# Designing a minibinder against a GatB/YqeY domain-containing protein

The target is a GatB/YqeY domain-containing protein.

Target sequence: MKIQELKRLVLVNKKVNKERSQALAAVLKQVESKTVGVKYDEKDEEKIVLGSFKKELKEQLQSKDMGAPYSKEVISLCEQVIEELSPKTLSKEQTEFEVRRFVNENPDAKMGQVMGYLKQTFGDTVDMQLAQKVVKSVLN

Starting binder sequence: SSDGRFLAEVLEMAFAIMELAKLLLSPEEYEELWEEMLEIVRAIFHEHDEASEEEMEEDMEDLREYLREDLEEHRREEEEEEEQ

This is the structural model for those sequences.
Amino acid sequence: MKIQELKRLVLVNKKVNKERSQALAAVLKQVESKTVGVKYDEKDEEKIVLGSFKKELKEQLQSKDMGAPYSKEVISLCEQVIEELSPKTLSKEQTEFEVRRFVNENPDAKMGQVMGYLKQTFGDTVDMQLAQKVVKSVLN
Amino acid sequence: SSDGRFLAEVLEMAFAIMELAKLLLSPEEYEELWEEMLEIVRAIFHEHDEASEEEMEEDMEDLREYLREDLEEHRREEEEEEEQ
């Protein structure tokens, strides 16, 4: 999602769902705090937008946990958009299944061999930080 | 409401038309279409939108700003093509 698409969604939702439009506008404000008057790489624009949804979600969940005011609509919107925009990666359970399968087929495999397999086989669909923790757990 | 959904569809159509226009029209033709689209949207909002006049004018100003940013990007892209 690019900045101009987010702006369009704010405008369109104003006619259908003011609460959703206000939630989108709150995220747009996060985006603008990072981009107005700041040069950024055009390749990073979509990461900045996605990161702003994640930041807004984090702030809303923190307010909820502290008993401060929060919005269920903002939380729901951010969760939905993050799910739609995030690279599809294997869950922890799916990653563990693939790791255990590989280790069963390659009993002498070490950390680097398992991580290399995951990267070669799944590429961007594996979360390498999650995978490292899972592989460490499986190999003990 | 059904009117809100209709107005949102009008906006989506307008945005889709202007995206296509960006690819097919000269900057001058784009600007002419842009002004016509804004007047059509204003007329539709005036007839169907239950928003106050003040809210409607804010919406039209936000839409105008959105399209101005698109036009600036289009002109920058055209200039880059001419330098090639």
């Amino acid at each position: 999602m690019k900045i101009q698409e987010l702006k369009r969604l704010v405008l369109v939702n104003k006619k259908v769902n003011k609460e959703r439009s206000q939630a989108l506008a709150a995220v747009l404000k996060q985006v603008e705090s990072k981009t107005v008057g700041v040069k950024y790489d055009e390749k990073d624009e979509e990461k900045i937008v996605l990161g702003s949804f994640k930041k807004e979600l984090k702030e809303q969940l923190q307010s909820k946990d502290m008993g401060a005011p929060y919005s269920k609509e903002v939380i729901s919107l951010c969760e939905q958009v993050i799910e739609e925009l995030s690279p599809k990666t294997l869950s922890k359970e799916q990653t563990e299944f693939e790791v255990r399968r590989f280790v069963n087929e390659n009993p002498d495999a070490k950390m680097g061999q398992v991580m290399g397999y995951l990267k070669q086989t799944f590429g961007d669909t594996v979360d390498m930080q999650l995978a490292q923790k899972v592989v460490k757990s499986v190999l003990n | 409401s059904s009117d809100g959904r209709f107005l949102a569809e009008v906006l989506e159509m307008a945005f889709a038309i202007m995206e296509l226009a960006k690819l097919l029209l000269s900057p001058e033709e784009y600007e002419e279409l842009w002004e016509e689209m804004l007047e059509i949207v204003r007329a539709i909002f005036h007839e169907h939108d239950e928003a106050s006049e003040e809210e409607m004018e804010e919406d039209m100003e936000d839409l105008r700003e959105y399209l101005r940013e698109d036009l600036e990007e289009h002109r920058r892209e055209e200039e880059e093509e001419e330098e090639q």

All structures and outcomes here come from computed predictions of the interface, not from measurements.

## Design 1: E69→I

E69→I scores level with the baseline, which is the starting binder. On binder helix 3, the glutamate forms a salt bridge with target K7, whereas isoleucine rests against target Q4. The new packing may offset the lost charge pair. E69 stays.

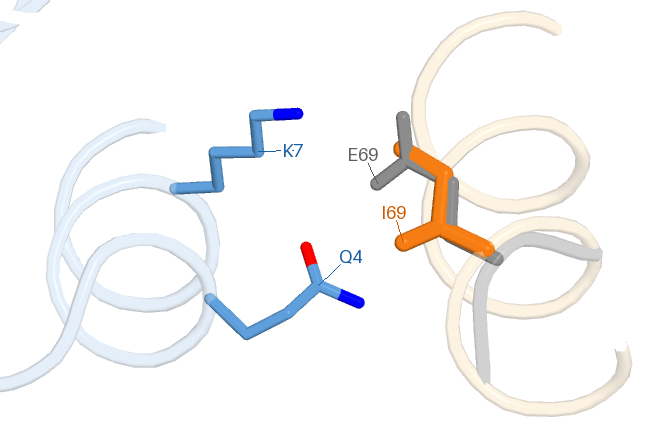
E69→I beside target Q4 and K7, with the old side chain in gray, the new one in orange and target residues in blue. Only one of the repeated predictions is pictured each time, with dashes for its possible hydrogen bonds; some don't hold up in repeat predictions, and the text doesn't count them.

## Design 2: A8→P

A8→P scores far below the baseline. The alanine, in binder helix 1, grazes target V12, K15 and V16. With proline, the binder cannot be reliably placed on the target. Proline lacks the backbone NH that a helix needs, so it probably distorts this stretch.

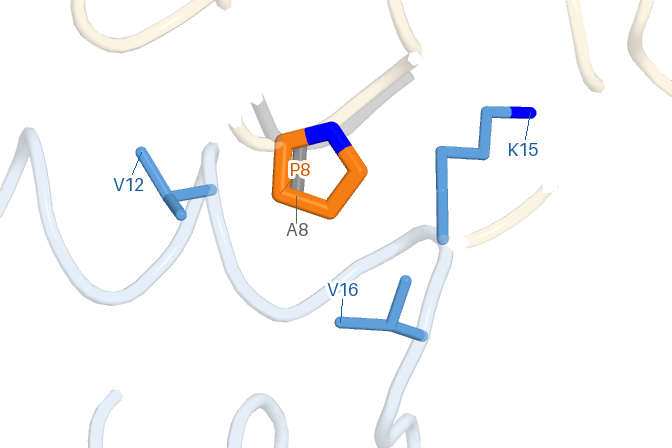
A8→P with target V12, K15 and V16.

## Design 3: L7→K + A8→L

With L7→K + A8→L, the design falls far below the baseline, and no dependable complex is predicted. In helix 1, binder L7 lies against target K15, so lysine there may bring like charges together. Leucine may also be too large for the space around binder A8. Either change could be responsible.

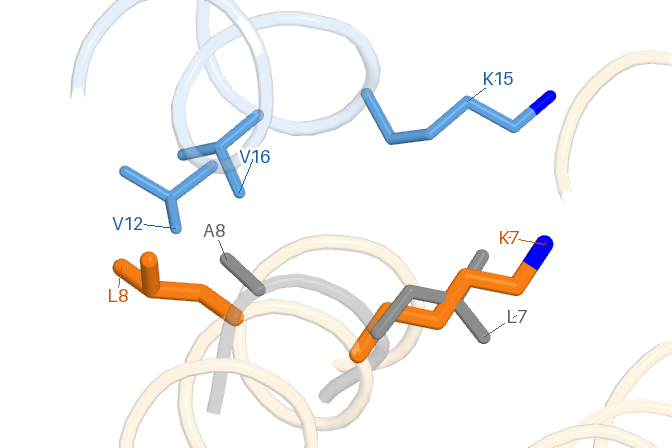
L7→K + A8→L near target V12, K15 and V16.

## Design 4: D59→N + E69→L

The helix 3 pair D59→N + E69→L scores far below the baseline, leaving the binder's placement uncertain. It removes the charges that pair binder D59 with target K14 and K15, and binder E69 with target K7. Since position 69 tolerates isoleucine, D59→N is the likelier cause, though it is not tested alone.

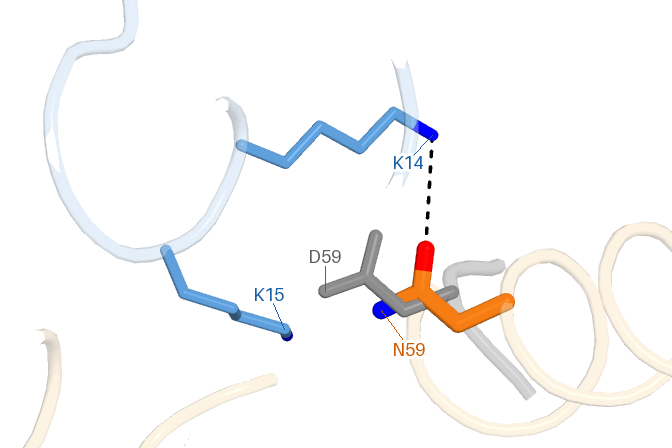
D59→N with target K14 and K15.

## Design 5: A8→V

A8→V scores below the baseline. Valine presses on target V12 and V16, which alanine only brushes, but binder E12 and F15 lose their packing against target V12. The branched side chain may nudge helix 1 out of place. Alanine outscores every design that replaces it, suggesting a tight site suited to a small, helix-friendly residue.

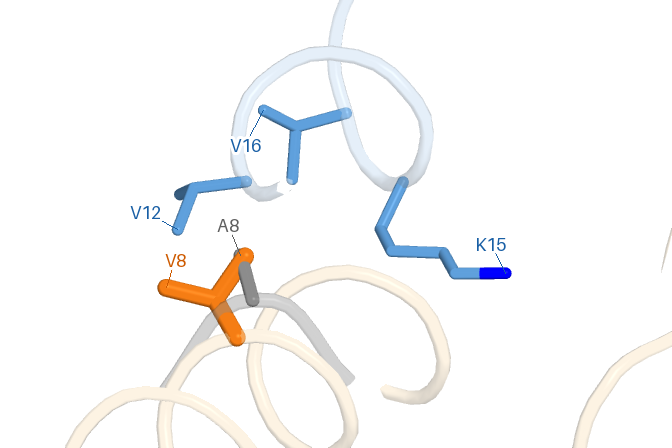
A8→V beside target V12, K15 and V16.

## Design 6: G4→S + E73→I

Together, G4→S + E73→I score above the baseline. In helix 1, glycine only skims target K15 and V16, while serine hydrogen-bonds to the K15 backbone and sits against V16. In helix 3, isoleucine reaches target Q4, where glutamate has no lasting contact. Either new contact could account for the gain, and both changes enter the baseline.

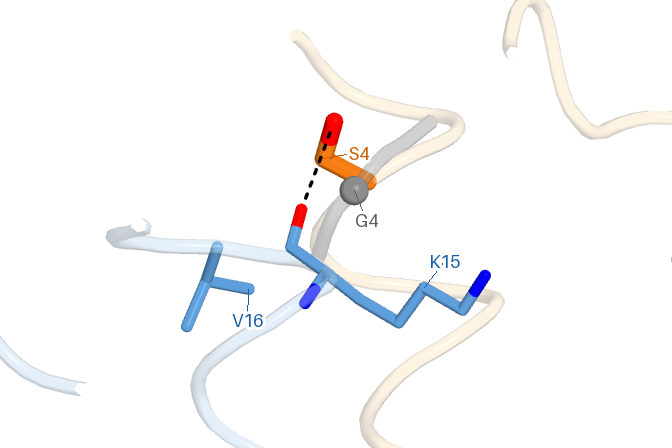
G4→S with target K15 and V16.

## Design 7: R76→K

R76→K scores about even with the baseline. The helix 3 arginine has no persistent target contact, and lysine makes only a glancing one with target E42. The swap preserves the positive charge and is not kept.

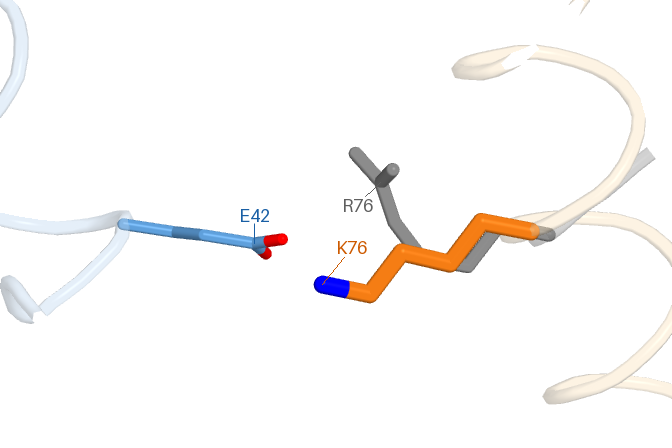
R76→K near target E42.

## Design 8: L63→W

L63→W puts the design below the baseline. On helix 3, tryptophan packs against target L11, which leucine hardly reaches, and binder A8 gains contact with target V16. However, target K15 loses its backbone hydrogen bond to binder S4 and its packing with binder L7 and L11. The bulky ring seems to shift how helix 1 sits.

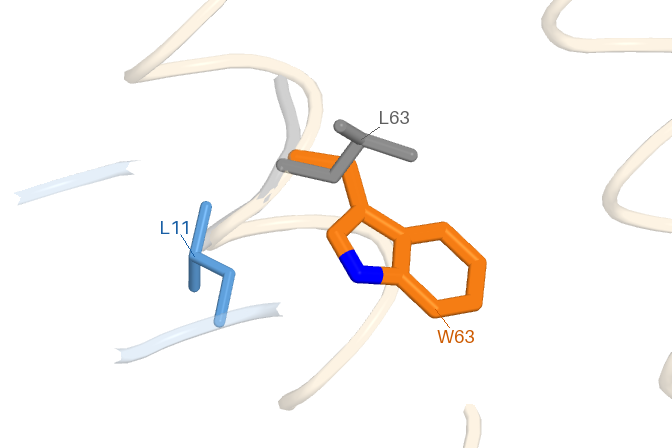
L63→W beside target L11.

## Design 9: W34→A

W34→A scores above the baseline and is carried forward. Neither residue at this helix 2 position has a steady contact with the target. Elsewhere, a salt bridge appears between binder R76 and target E42. The binder's helices may settle differently without the large ring, but the contacts offer no direct explanation.

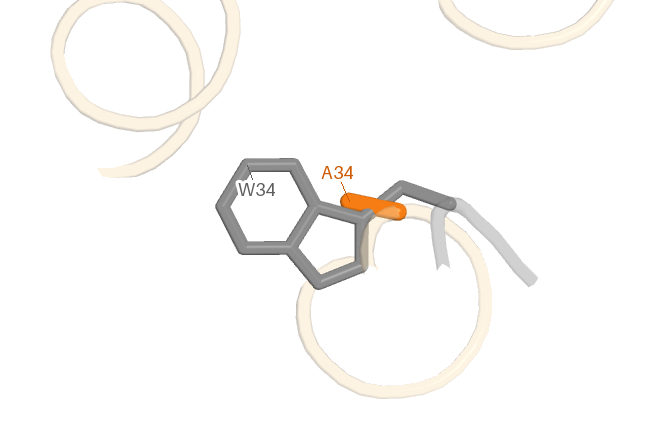
W34→A, with no target residue close enough to draw.

## Design 10: L7→N + F45→Y

The combination L7→N + F45→Y scores below the baseline. Tyrosine on helix 2 lies against target K15 as phenylalanine does, but asparagine on helix 1 loses leucine's contact with that lysine. Binder L11 also stops packing there, and the hydrogen bond from binder S4 disappears. More polar neighbors may suit the lysine's hydrocarbon stem poorly, although the two changes cannot be separated.

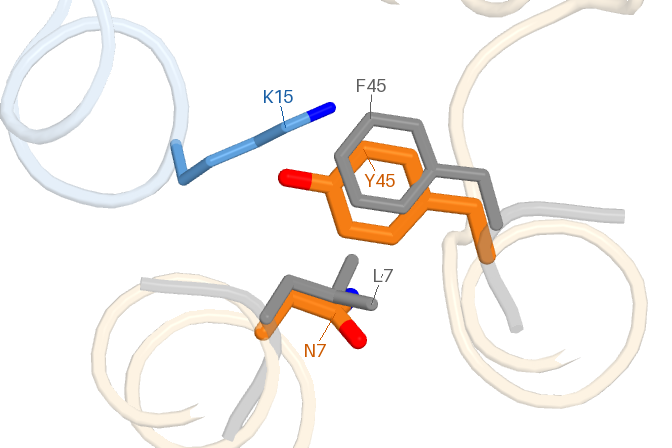
L7→N + F45→Y around target K15.

## Design 11: R5→I

R5→I leaves the score essentially unchanged. Arginine and isoleucine alike only graze target V16 from helix 1, so a hydrophobic side chain finds no added packing here. R5 stays.

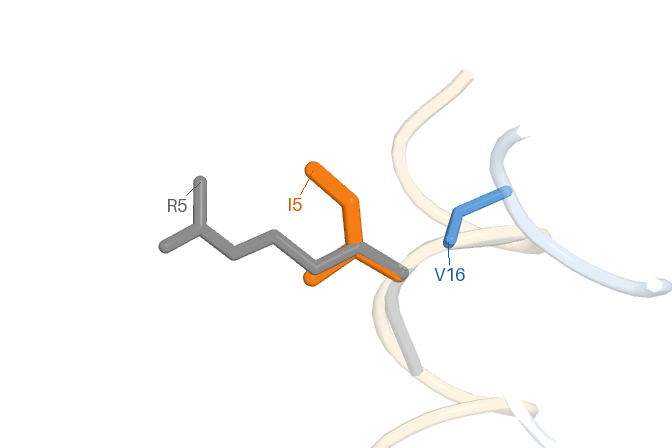
R5→I near target V16.

## Design 12: E58→I

E58→I scores on a par with the baseline and is set aside. The helix 3 glutamate has no stable target partner, and isoleucine just brushes target K14. Binder S4 regains packing against target V16, a contact that comes and goes between models.

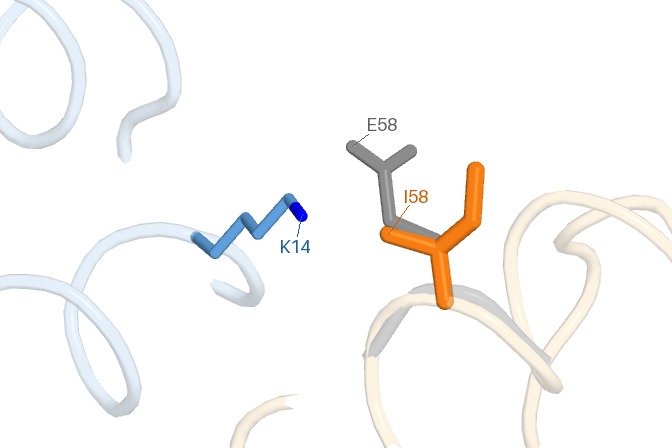
E58→I beside target K14.

## Design 13: E19→D

With E19→D, the score stays near the baseline. Both acids form a salt bridge from helix 1 to target R8, so this pairing appears to tolerate a shorter side chain. The baseline keeps E19.

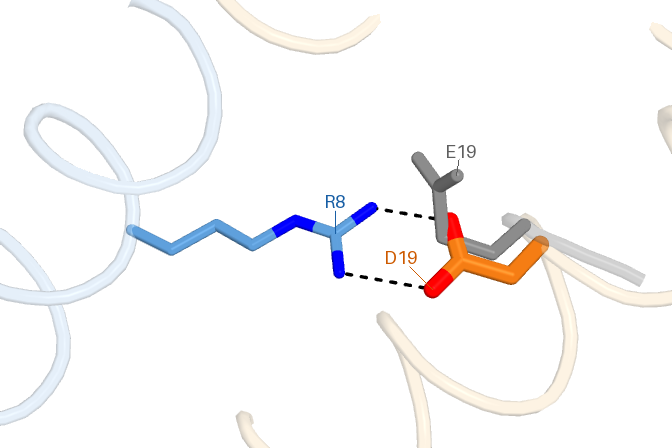
E19→D with target R8.

## Design 14: D62→N + R76→Q

D62→N + R76→Q scores level with the baseline. On helix 3, position 62 loses its salt bridge to target K14 and most of its contact with target L11, while position 76 loses its bridge to target E42. Binder E58 now pairs with target K14 and binder E55 packs against it, perhaps compensating. Neither lost bridge looks essential, and neither change is kept.

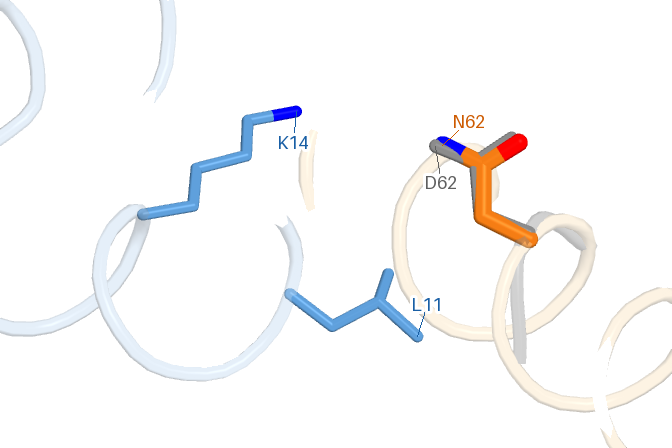
D62→N near target L11 and K14.

## Design 15: D62→Y

D62→Y scores above the baseline and becomes part of it. Tyrosine gives up the salt bridge to target K14 but keeps contact with target L11, extends over target K7 and V10, and hydrogen-bonds to the K7 backbone. A ring tipped with a hydroxyl plausibly suits this largely nonpolar patch better than a short acid. Binder S4, L11 and E55 also gain packing with target V16, L11 and K14, respectively, while binder F15 leaves target L11.

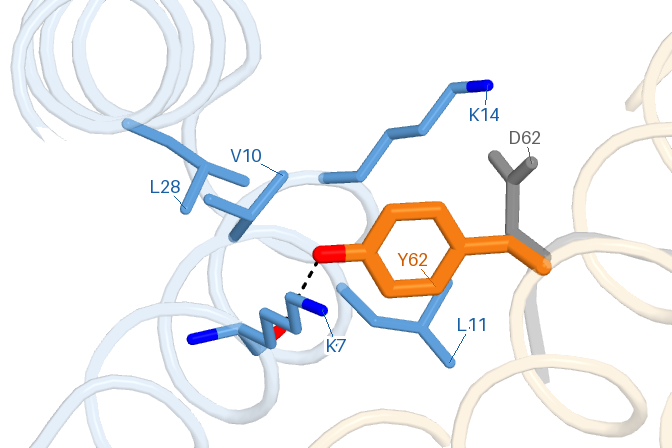
D62→Y among target K7, V10, L11, K14 and L28.

## Design 16: L11→F

Binder L11→F scores below the baseline. From helix 1, phenylalanine meets target L11, V12 and K15, just as leucine does. Binder F15 regains target L11, but packing is lost between binder S4 and target V16 and between binder E55 and target K14. The ring may crowd a site that leucine already fills.

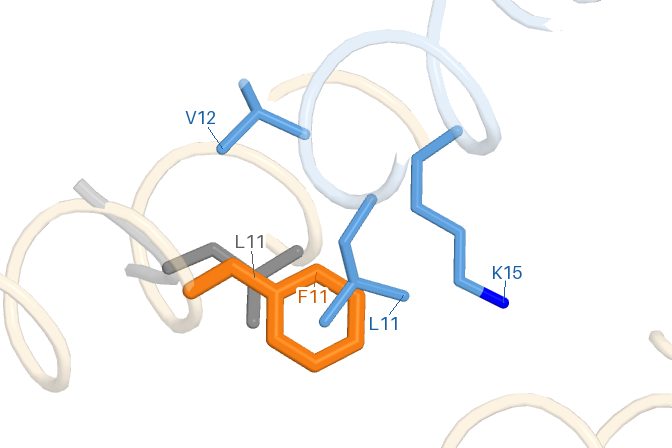
Binder L11→F with target L11, V12 and K15.

## Design 17: E12→Q

E12→Q makes no clear difference to the score. Either side chain lies against target V12 from helix 1, suggesting that this contact depends on their shared shape more than on charge. E12 remains.

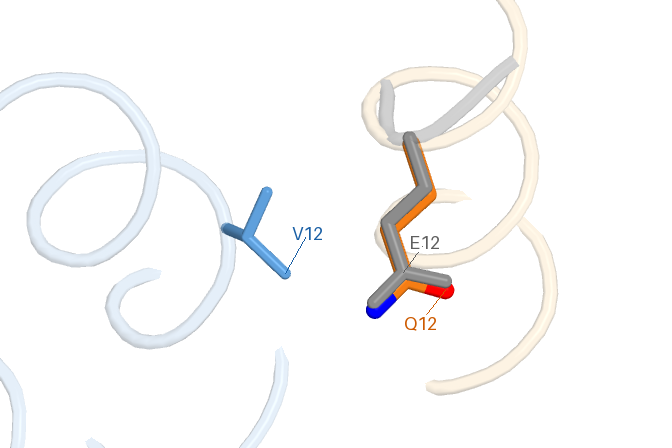
E12→Q beside target V12.

## Design 18: E55→D

E55→D scores about even with the baseline and is not adopted. The helix 3 glutamate rests on target K14 and forms a salt bridge with target K18, while the shorter aspartate holds neither contact. These interactions apparently contribute little.

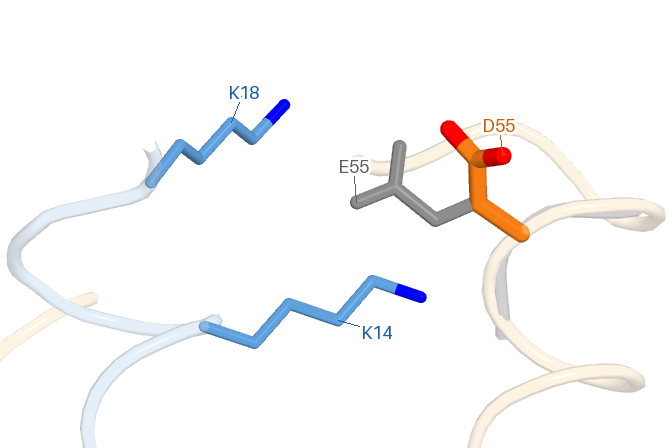
E55→D near target K14 and K18.

## Design 19: L7→A

The L7→A design scores level with the baseline, so L7 stays. Alanine still meets target K15 from helix 1, which suggests that a small nonpolar residue is enough. Binder E19 gains packing against target R8, while binder S4 loses its hydrogen bond to target K15 and its packing with target V16. Losing that bond may therefore not fully explain designs 8 and 10.

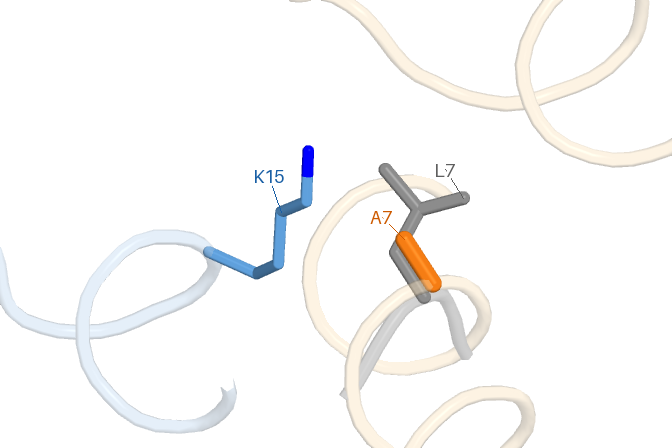
L7→A with target K15.

## The best design

The best design comes from design 15 and carries G4→S + W34→A + D62→Y + E73→I. It scores far above the starting binder, and its interface is predicted with confidence.

Final binder sequence: SSDSRFLAEVLEMAFAIMELAKLLLSPEEYEELAEEMLEIVRAIFHEHDEASEEEMEEDMEYLREYLREDLEIHRREEEEEEEQ

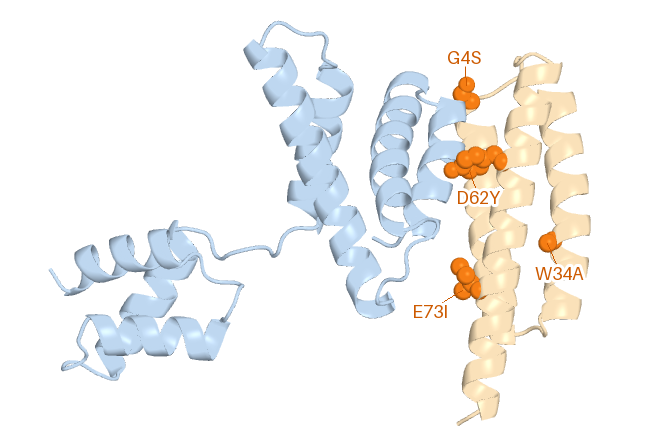
The whole final complex, with the target in pale blue, the binder in pale orange and side chains that differ from the start as orange spheres.

## What this target wants from a binder

The predictions favor a binder that covers target V10, L11, V12 and V16 with closely fitting side chains and meets the nearby lysines and arginine with acids. On binder helix 1, that means alanine at 8, leucine rather than phenylalanine at 11, and F15 against target R8 and V12. A nonpolar residue at binder position 7, either leucine or alanine, joins binder F45 along target K15.

On binder helix 3, tyrosine at 62 is the clearest gain at the interface, and binder Y66 continues the aromatic cover over target Q4, K7 and R8. Binder S4 and I73 are favored as a pair, and A34 helps without a steady target contact.

Among the binder's acids, D59 appears the most important to keep, pairing with target K14 and K15, though the evidence comes from a double change. Binder D49 also pairs with target K15, and either acid at binder position 19 reaches target R8. The salt bridges from binder positions 55, 62, 69 and 76 can each be lost at no evident cost in the designs tried.

The predictions disfavor proline or added bulk at binder position 8, larger aromatic residues at 11 and 63, and the combinations that make position 7 polar or position 59 neutral. Extra packing at one position does not pay in these models when it unsettles the fit elsewhere.